Interviewer: The target is a bacterial HEPN domain-containing protein: MALTPEQKELAKHRFERAKTTLNEAIDEVSRRNFRLAVNRAYYSVFYAMRAFLATVNKDSSKHSGVMSLFNQHFIKTGIVSEISFKSVQALMDLRHEGDYQDFAKITEEEAKGAVETAKIVITMLKETFEKIKES

The starting nanobody, numbered sequentially along its chain, is: ELQLVESGGGLVQAGGSLTVSCAASGSISGMYLMGWSRQAPGKERELVAEIYKEGITYYADTVKGRFTISRDNAKNTLYLQMNSLKPEDTAMYYCAASLDEFGVIDEWPYWGQGTQVTVSG

The predicted pose of the binder on its target:
Amino acid sequence: MALTPEQKELAKHRFERAKTTLNEAIDEVSRRNFRLAVNRAYYSVFYAMRAFLATVNKDSSKHSGVMSLFNQHFIKTGIVSEISFKSVQALMDLRHEGDYQDFAKITEEEAKGAVETAKIVITMLKETFEKIKES
Amino acid sequence: ELQLVESGGGLVQAGGSLTVSCAASGSISGMYLMGWSRQAPGKERELVAEIYKEGITYYADTVKGRFTISRDNAKNTLYLQMNSLKPEDTAMYYCAASLDEFGVIDEWPYWGQGTQVTVSG
Repeated sequence: MALTPEQKELAKHRFERAKTTLNEAIDEVSRRNFRLAVNRAYYSVFYAMRAFLATVNKDSSKHSGVMSLFNQHFIKTGIVSEISFKSVQALMDLRHEGDYQDFAKITEEEAKGAVETAKIVITMLKETFEKIKES
Repeated sequence: ELQLVESGGGLVQAGGSLTVSCAASGSISGMYLMGWSRQAPGKERELVAEIYKEGITYYADTVKGRFTISRDNAKNTLYLQMNSLKPEDTAMYYCAASLDEFGVIDEWPYWGQGTQVTVSG
């Protein structure tokens, strides 16, 4: 079924937010705010996933719901590769470690790695996202 | 600090219409996202609709085409116009807001107390 104008507008808005959030992550590494950089790297990919969900008019009030719906509609269908999804899960794990573990300290190398992973994932998702929007 | 107060709930017959409102104690012009959630007895809270600062909207499939979200920055008020109401729409309706798109609606920092909508028949 073709996307409605409303679905396209929301999906585009969310994907633009994803790209902006990625740039924030890059900036936070340069400012040596490594925990925040990992947070922004994860959320850049998270907003991209919500952009995909807009194309099938799905959303969730919970992080786990967004992840589950993305897997159901885009990974299990083969639209997005499982390798890309494993990278998303790795970012989620690193963000969780940084946000919730007492005395955990995110290293510069971990933050740079998270940002690089997010760049790769956003690039792969962008290519697929443009194909979905054109359908 | 910012307080959200819902009003306009009540009892309505199936097929009817109702508007619920959410008045903010201060300016909403800086709120990146506002939205409505609902919770029926014994069920999890579910997202109903969101509206971005720029006017872009999202509607859950269960309400799409029947409900309209709108925000009036001059009056600092969020609205949900509900048409063609069904008994399944019976729930406590909550207003929520966030300064940014951080996370999902359940994580947003500003919430109202809710207003009950009951659809009979």

Designer: Every structure and binding outcome here is a prediction, with no affinity measurement behind it.

Interviewer: Binder Thr57 in CDR2 grazes target Leu10, and Ile105 in CDR3 rests against target Ser61. Is Thr57Asp/Ile105Met likely to strengthen binding?

Designer: No, it is predicted to be about neutral, so the start remains the baseline. Both new residues keep those contacts, and added hydrogen bonds to the target backbone bring no evident benefit.

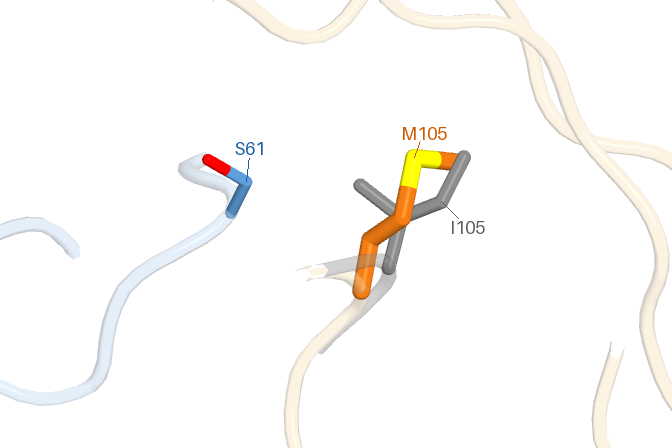
Ile105Met beside target Ser61, with the old side chain gray, the new one orange and the target blue. In every panel, a dashed line is a polar contact in that particular model; only those that persist from model to model count as bonds in the text.

Interviewer: In CDR2, Glu50 forms salt bridges with target Arg14 and Arg50. In CDR3, Val104 sits against target Phe46, Ser61 and Lys62. Will Glu50Arg/Val104Lys let the binder engage more strongly?

Designer: No, far less strongly in the prediction, with no reliable pose. Both substitutions put positive charge beside positive target residues, so repulsion is plausible.

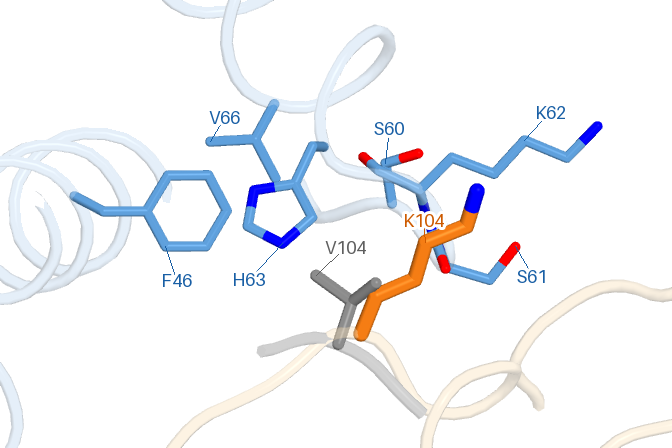
Val104Lys with target Phe46, Ser61 and Lys62.

Interviewer: Tyr32 in CDR1 hydrogen-bonds to target His13 and touches Arg17. What's the effect of Tyr32Phe/Val104Tyr, which also replaces that valine?

Designer: Negative, as modelled, and the binder's placement becomes uncertain. Phenylalanine lacks the bonding hydroxyl, while tyrosine may be too bulky for the valine's site.

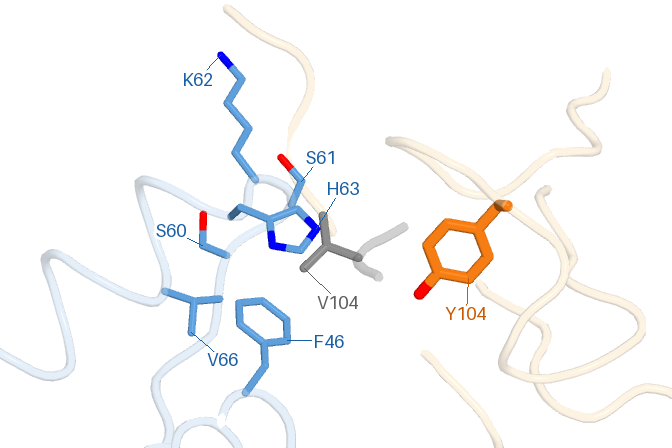
Val104Tyr with target Phe46, Lys62 and His63.

Interviewer: In CDR2, Glu54 brushes target His13, while Ile56 lies against target Glu9, Leu10 and His13. Is Glu54Gln/Ile56Arg bad news?

Designer: Yes, predicted binding suffers badly, and no dependable complex emerges. A long, charged arginine may suit the isoleucine's patch poorly, though the glutamine could contribute.

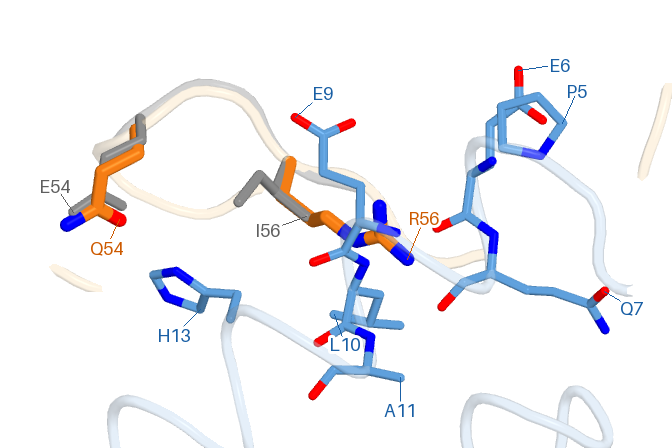
Glu54Gln/Ile56Arg with target Glu9, Leu10 and His13.

Interviewer: Glu101 in CDR3 meets target Tyr47 through packing and a backbone hydrogen bond. Would Glu50Trp/Glu101Ser, also replacing the glutamate that pairs with two target arginines, strengthen the grip?

Designer: No, the computed grip is far weaker, without a trustworthy pose. Removing two acids from a face that meets several arginines probably hurts, and tryptophan may not fit.

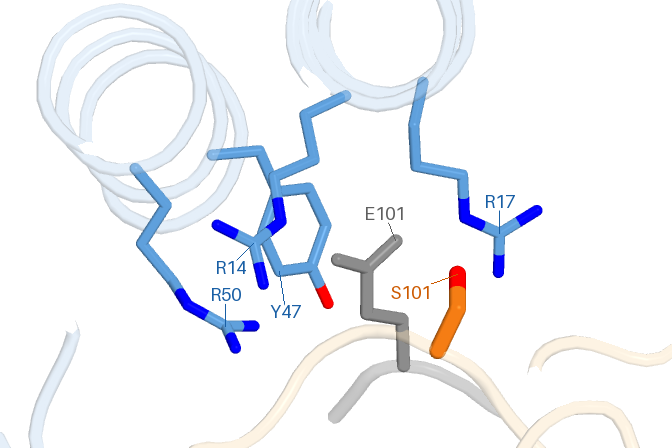
Glu101Ser with target Arg17, Tyr47 and Arg50.

Interviewer: Is Ile56Thr/Ile105Asn likely to help? These isoleucines cover the target's Leu10 patch and Ser61, respectively.

Designer: No, it is expected to weaken binding greatly, and the pose is unresolved. Both replacements are polar, so lost hydrophobic packing is a reasonable guess.

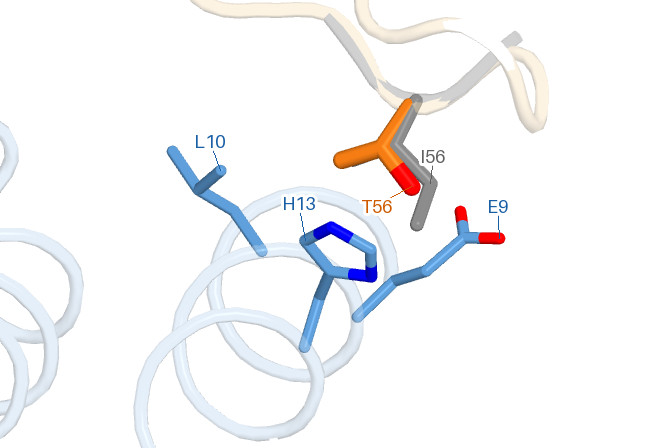
Ile56Thr with target Glu9, Leu10 and His13.

Interviewer: Tyr58 in CDR2 lies against target Leu10, Lys58 and Asp59. Glu107 in CDR3 touches and hydrogen-bonds to target His63. Will Tyr58Trp/Glu107Asp engage more strongly?

Designer: No, less strongly, by prediction. Tryptophan keeps those neighbours and adds a hydrogen bond to target Asn57. Aspartate keeps its bond but loses the packing, so its shorter reach may be the cost.

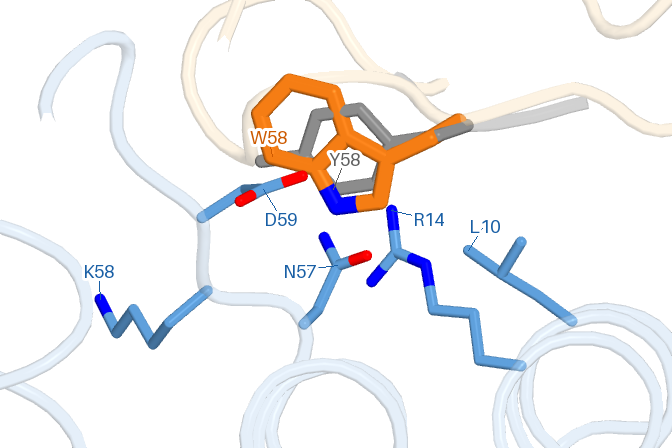
Tyr58Trp with target Leu10, Asn57, Lys58 and Asp59.

Interviewer: What's the effect of Tyr58Phe/Ile105Met, changing that same tyrosine and the isoleucine on target Ser61?

Designer: Positive in the prediction, and this mutant becomes the baseline. Phenylalanine extends its contacts to target Asn57, which also gains a hydrogen bond from binder Lys64. Methionine stays on target Ser61, whose backbone now bonds to that of binder Asp106. Since Ile105Met also appears in a neutral mutant, I suspect the phenylalanine's fit matters, but neither substitution is tested alone.

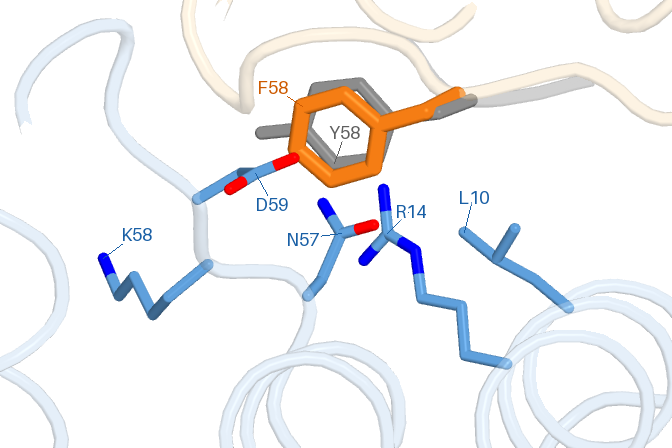
Tyr58Phe with target Leu10, Asn57, Lys58 and Asp59.

Interviewer: Binder Glu101 now also has a salt bridge to target Arg17, and binder Val104 reaches target His63 too. Is Glu101Thr/Val104Met bad news?

Designer: Yes, modelled binding drops sharply. Threonine trades the salt bridge for a hydrogen bond and packing. Methionine keeps the valine's neighbours, but binder Asp106 loses its backbone bond. Lost charge and a displaced loop could both matter.

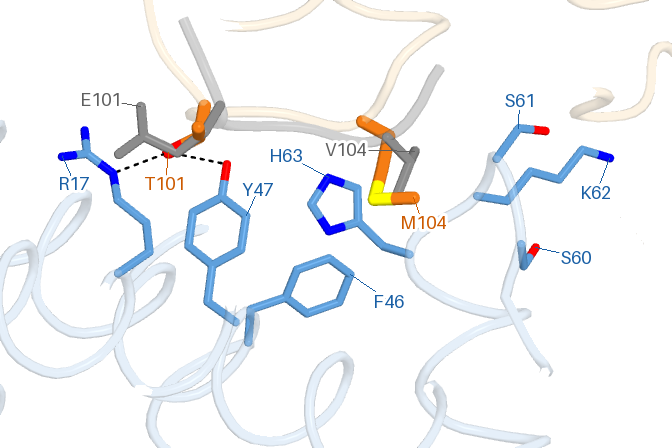
Glu101Thr/Val104Met with target Arg17, Phe46, Tyr47 and Ser61.

Interviewer: Leu33 in CDR1 has no lasting target contact, while Phe102 in CDR3 leans on target Arg40 and Tyr43. Would Leu33Ile/Phe102Gly strengthen the grip?

Designer: Yes, predicted binding strengthens, and both join the baseline. Isoleucine makes no steady contact either, and glycine only skims target Tyr47. Binder Glu101 loses its backbone bond, but binder Gly103 gains one to target Arg50. Extra flexibility may let the loop settle better, although the isoleucine could help indirectly.

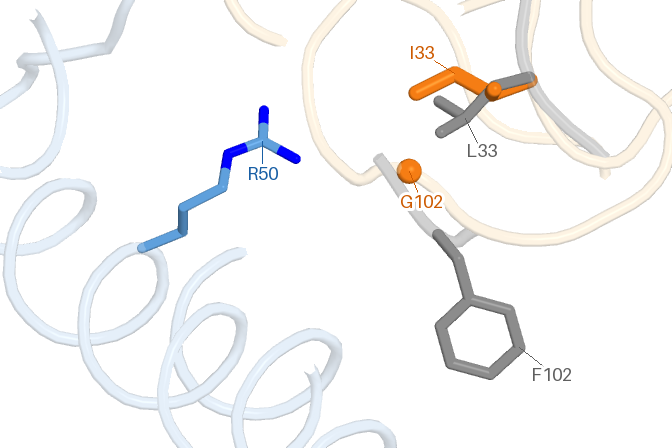
Leu33Ile/Phe102Gly with target Arg50.

Interviewer: Binder Phe58 touches target Leu10 and Asn57 through Asp59, and binder Glu107 hydrogen-bonds to target His63. Is Phe58Trp/Glu107Asp likely to strengthen binding?

Designer: No, it is computed as roughly neutral, so the baseline stays. Tryptophan bonds to target Asn57 while binder Lys64 stops doing so, perhaps an even trade. Aspartate keeps the histidine bond, and this time there is no packing there to lose.

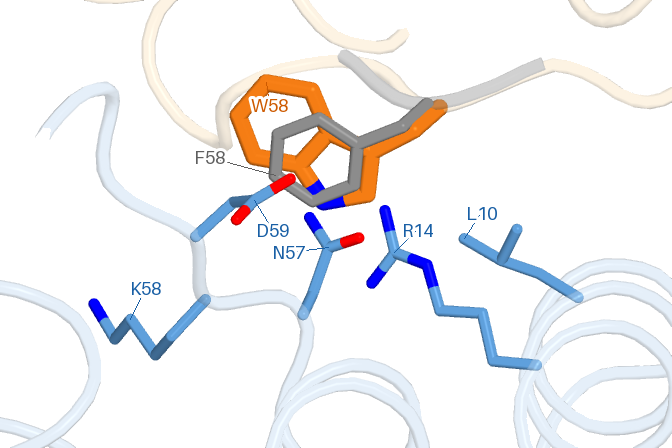
Phe58Trp with target Leu10, Asn57 and Asp59.

Interviewer: Binder Glu101 now rests on target Tyr47, and binder Val104 on target Phe46 and Ser61 through His63. Will Glu101Met/Val104Ser engage more strongly?

Designer: No, less strongly, as modelled. Methionine finds no stable partner, and serine loses target Phe46 and His63, probably being too small and polar to fill the site.

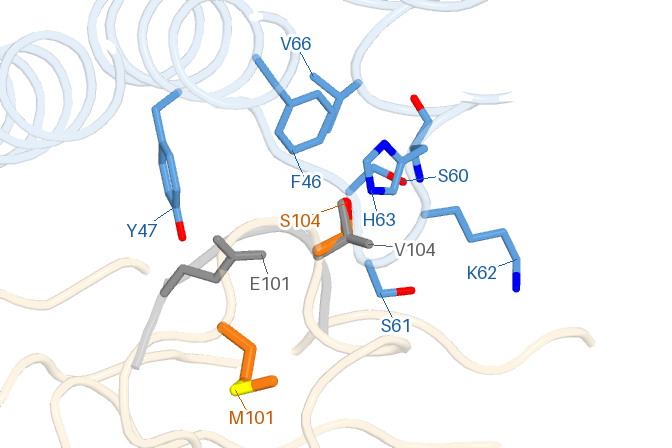
Glu101Met/Val104Ser with target Phe46, Tyr47 and His63.

Interviewer: What's the effect of Val104Asn/Glu107Tyr, where both old residues contact target His63?

Designer: Strongly negative in the prediction, with no convincing pose to inspect. A polar amide may be unwelcome beside target Phe46, or the tyrosine may crowd the histidine.

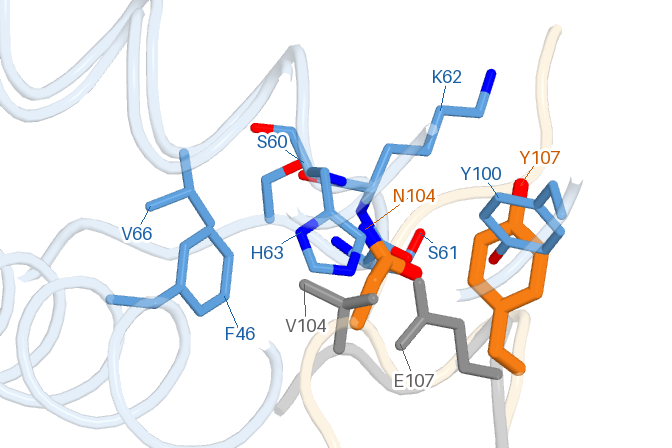
Val104Asn/Glu107Tyr with target Phe46, His63 and Tyr100.

Interviewer: Binder Asp106 holds target Ser61 through packing and hydrogen bonds, and binder Ile56 still covers the target's Leu10 patch. Is Ile56Thr/Asp106Leu bad news?

Designer: Yes, expected binding suffers heavily, and the binder has no clear placement. Leucine's side chain cannot hydrogen-bond, and threonine offers less hydrophobic surface. Either could be responsible.

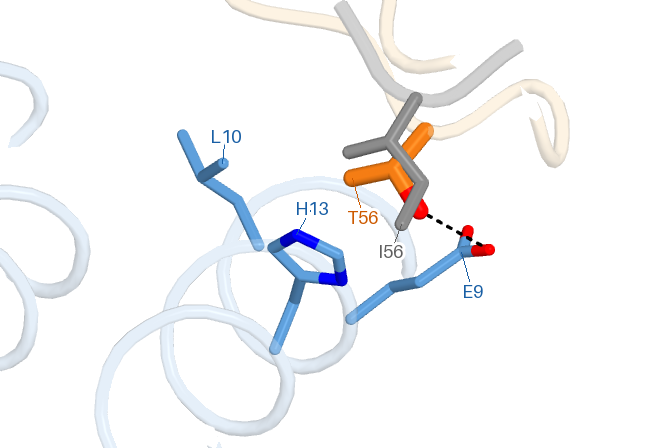
Ile56Thr with target Glu9, Leu10 and His13.

Interviewer: Would Glu101Ala/Val104Trp tighten the grip where the old residues meet target Tyr47 and Phe46?

Designer: No, the predicted grip weakens greatly. Alanine touches target Arg17 and Tyr47, while tryptophan spreads onto target Tyr43, Arg50 and Val66 and bonds to Tyr42. Yet binder Gly103 and Glu107 lose their hydrogen bonds, suggesting that the large ring gains contacts by disturbing the rest of the loop.

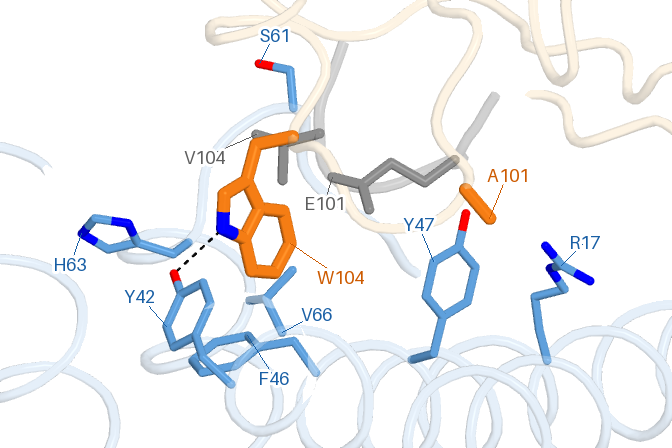
Glu101Ala/Val104Trp with target Arg17, Tyr42, Phe46 and Tyr47.

Interviewer: Binder Glu50 pairs with target Arg14 and Arg50 but sits near the negative Asp59. Binder Glu107 bonds to target His63. Is Glu50Tyr/Glu107Gln likely to strengthen binding?

Designer: Yes, that is the prediction, and this mutant becomes the baseline. Tyrosine hydrogen-bonds to both arginines and the aspartate, plausibly relieving repulsion while keeping polar partners. Glutamine packs against target His63 and bonds to both it and Tyr43. Binder Gly103 adds a backbone bond to target Tyr47. Either substitution could supply the gain.

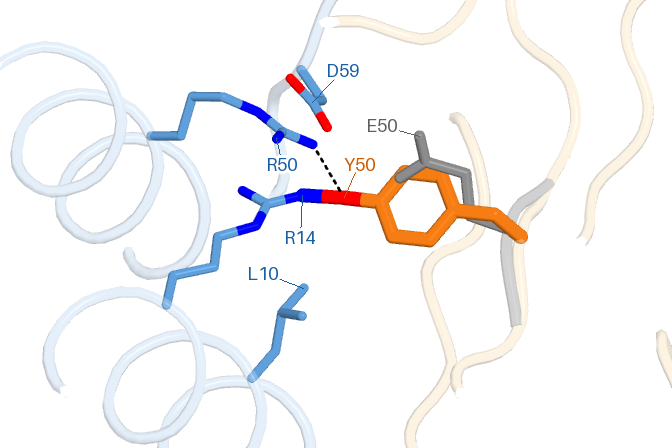
Glu50Tyr with target Arg14, Arg50 and Asp59.

Interviewer: Binder Tyr32 bonds to target His13, and binder Gly103 has those backbone bonds to target Tyr47 and Arg50. What's the effect of Tyr32Phe/Gly103Ala?

Designer: Negative, as computed. Phenylalanine loses the histidine, alanine merely grazes the glycine's partners, and binder Gln107 lets go of target Tyr43. The missing hydroxyl may matter, as may an added methyl where the loop approaches closely.

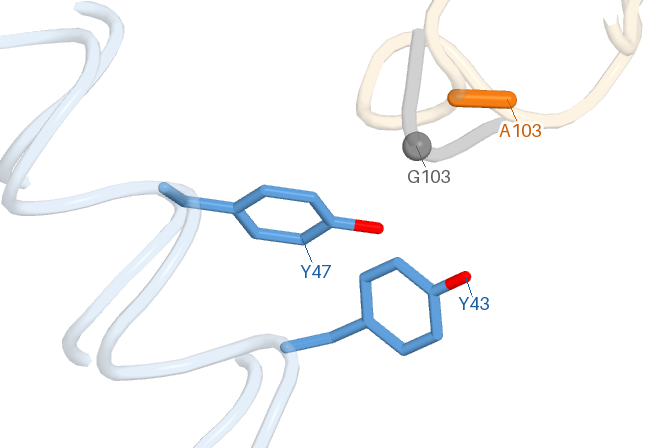
Gly103Ala with target Tyr43 and Tyr47.

Interviewer: Binder Phe58 still lies along target Asn57 through Asp59. Binder Glu101 now touches target Arg17 and Tyr47 and forms a salt bridge with Arg50. Is Phe58Tyr/Glu101Ser bad news?

Designer: Yes, predicted binding falls steeply. Tyrosine adds a bond to the backbone of target Asp59, and serine bonds to target Arg17. However, the salt bridge disappears, along with binder Gly103's backbone bonds and binder Asp106's salt bridge to target Lys62. The glutamate may help hold CDR3 in place.

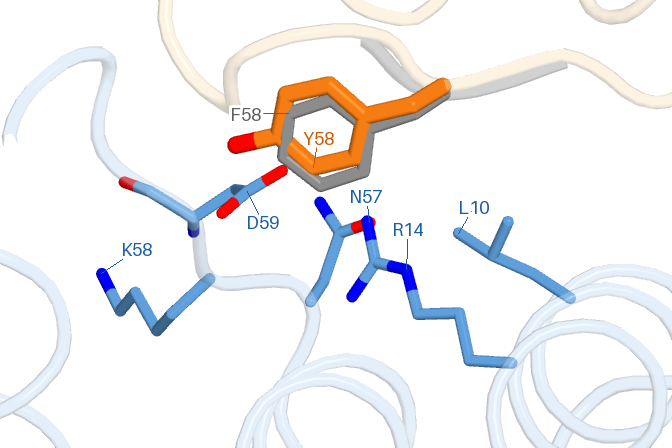
Phe58Tyr with target Leu10, Asn57, Lys58 and Asp59.

Interviewer: Which design ranks best overall?

Designer: The one carrying Leu33Ile/Glu50Tyr/Tyr58Phe/Phe102Gly/Ile105Met/Glu107Gln. It is predicted to bind far better than the start, with a confidently modelled interface: ELQLVESGGGLVQAGGSLTVSCAASGSISGMYIMGWSRQAPGKERELVAYIYKEGITFYADTVKGRFTISRDNAKNTLYLQMNSLKPEDTAMYYCAASLDEGGVMDQWPYWGQGTQVTVSG

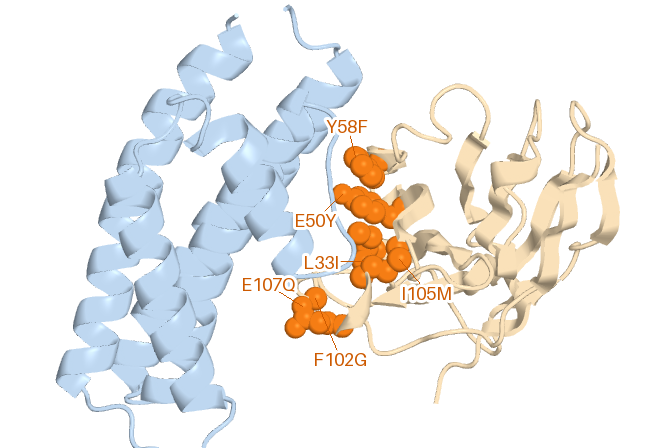
The final complex, with the target pale blue, the binder pale orange and side chains that differ from the start as orange spheres.

Interviewer: What does this target want from a binder?

Designer: The substitutions come in pairs, so individual preferences are inferred. In the binder's CDR2, the predictions favor tyrosine at 50 to link the target's mixed charges, hydrophobic isoleucine at 56, and an aromatic ring such as phenylalanine at 58. In CDR1, they favor keeping Tyr32 for its bond to target His13.

In CDR3, they favor acidic Glu101 near the target's arginines, glycines at 102 and 103 for a close backbone approach, and compact Val104 against target Phe46. Binder Asp106 and Gln107 supply hydrogen bonds around target Ser61 and His63.

They argue against arginine or tryptophan at binder position 50, polar residues at 56, losing the acid at 101, and larger or more polar residues at 104. Extra contacts appear to be a poor bargain when they cost CDR3 its backbone hydrogen bonds.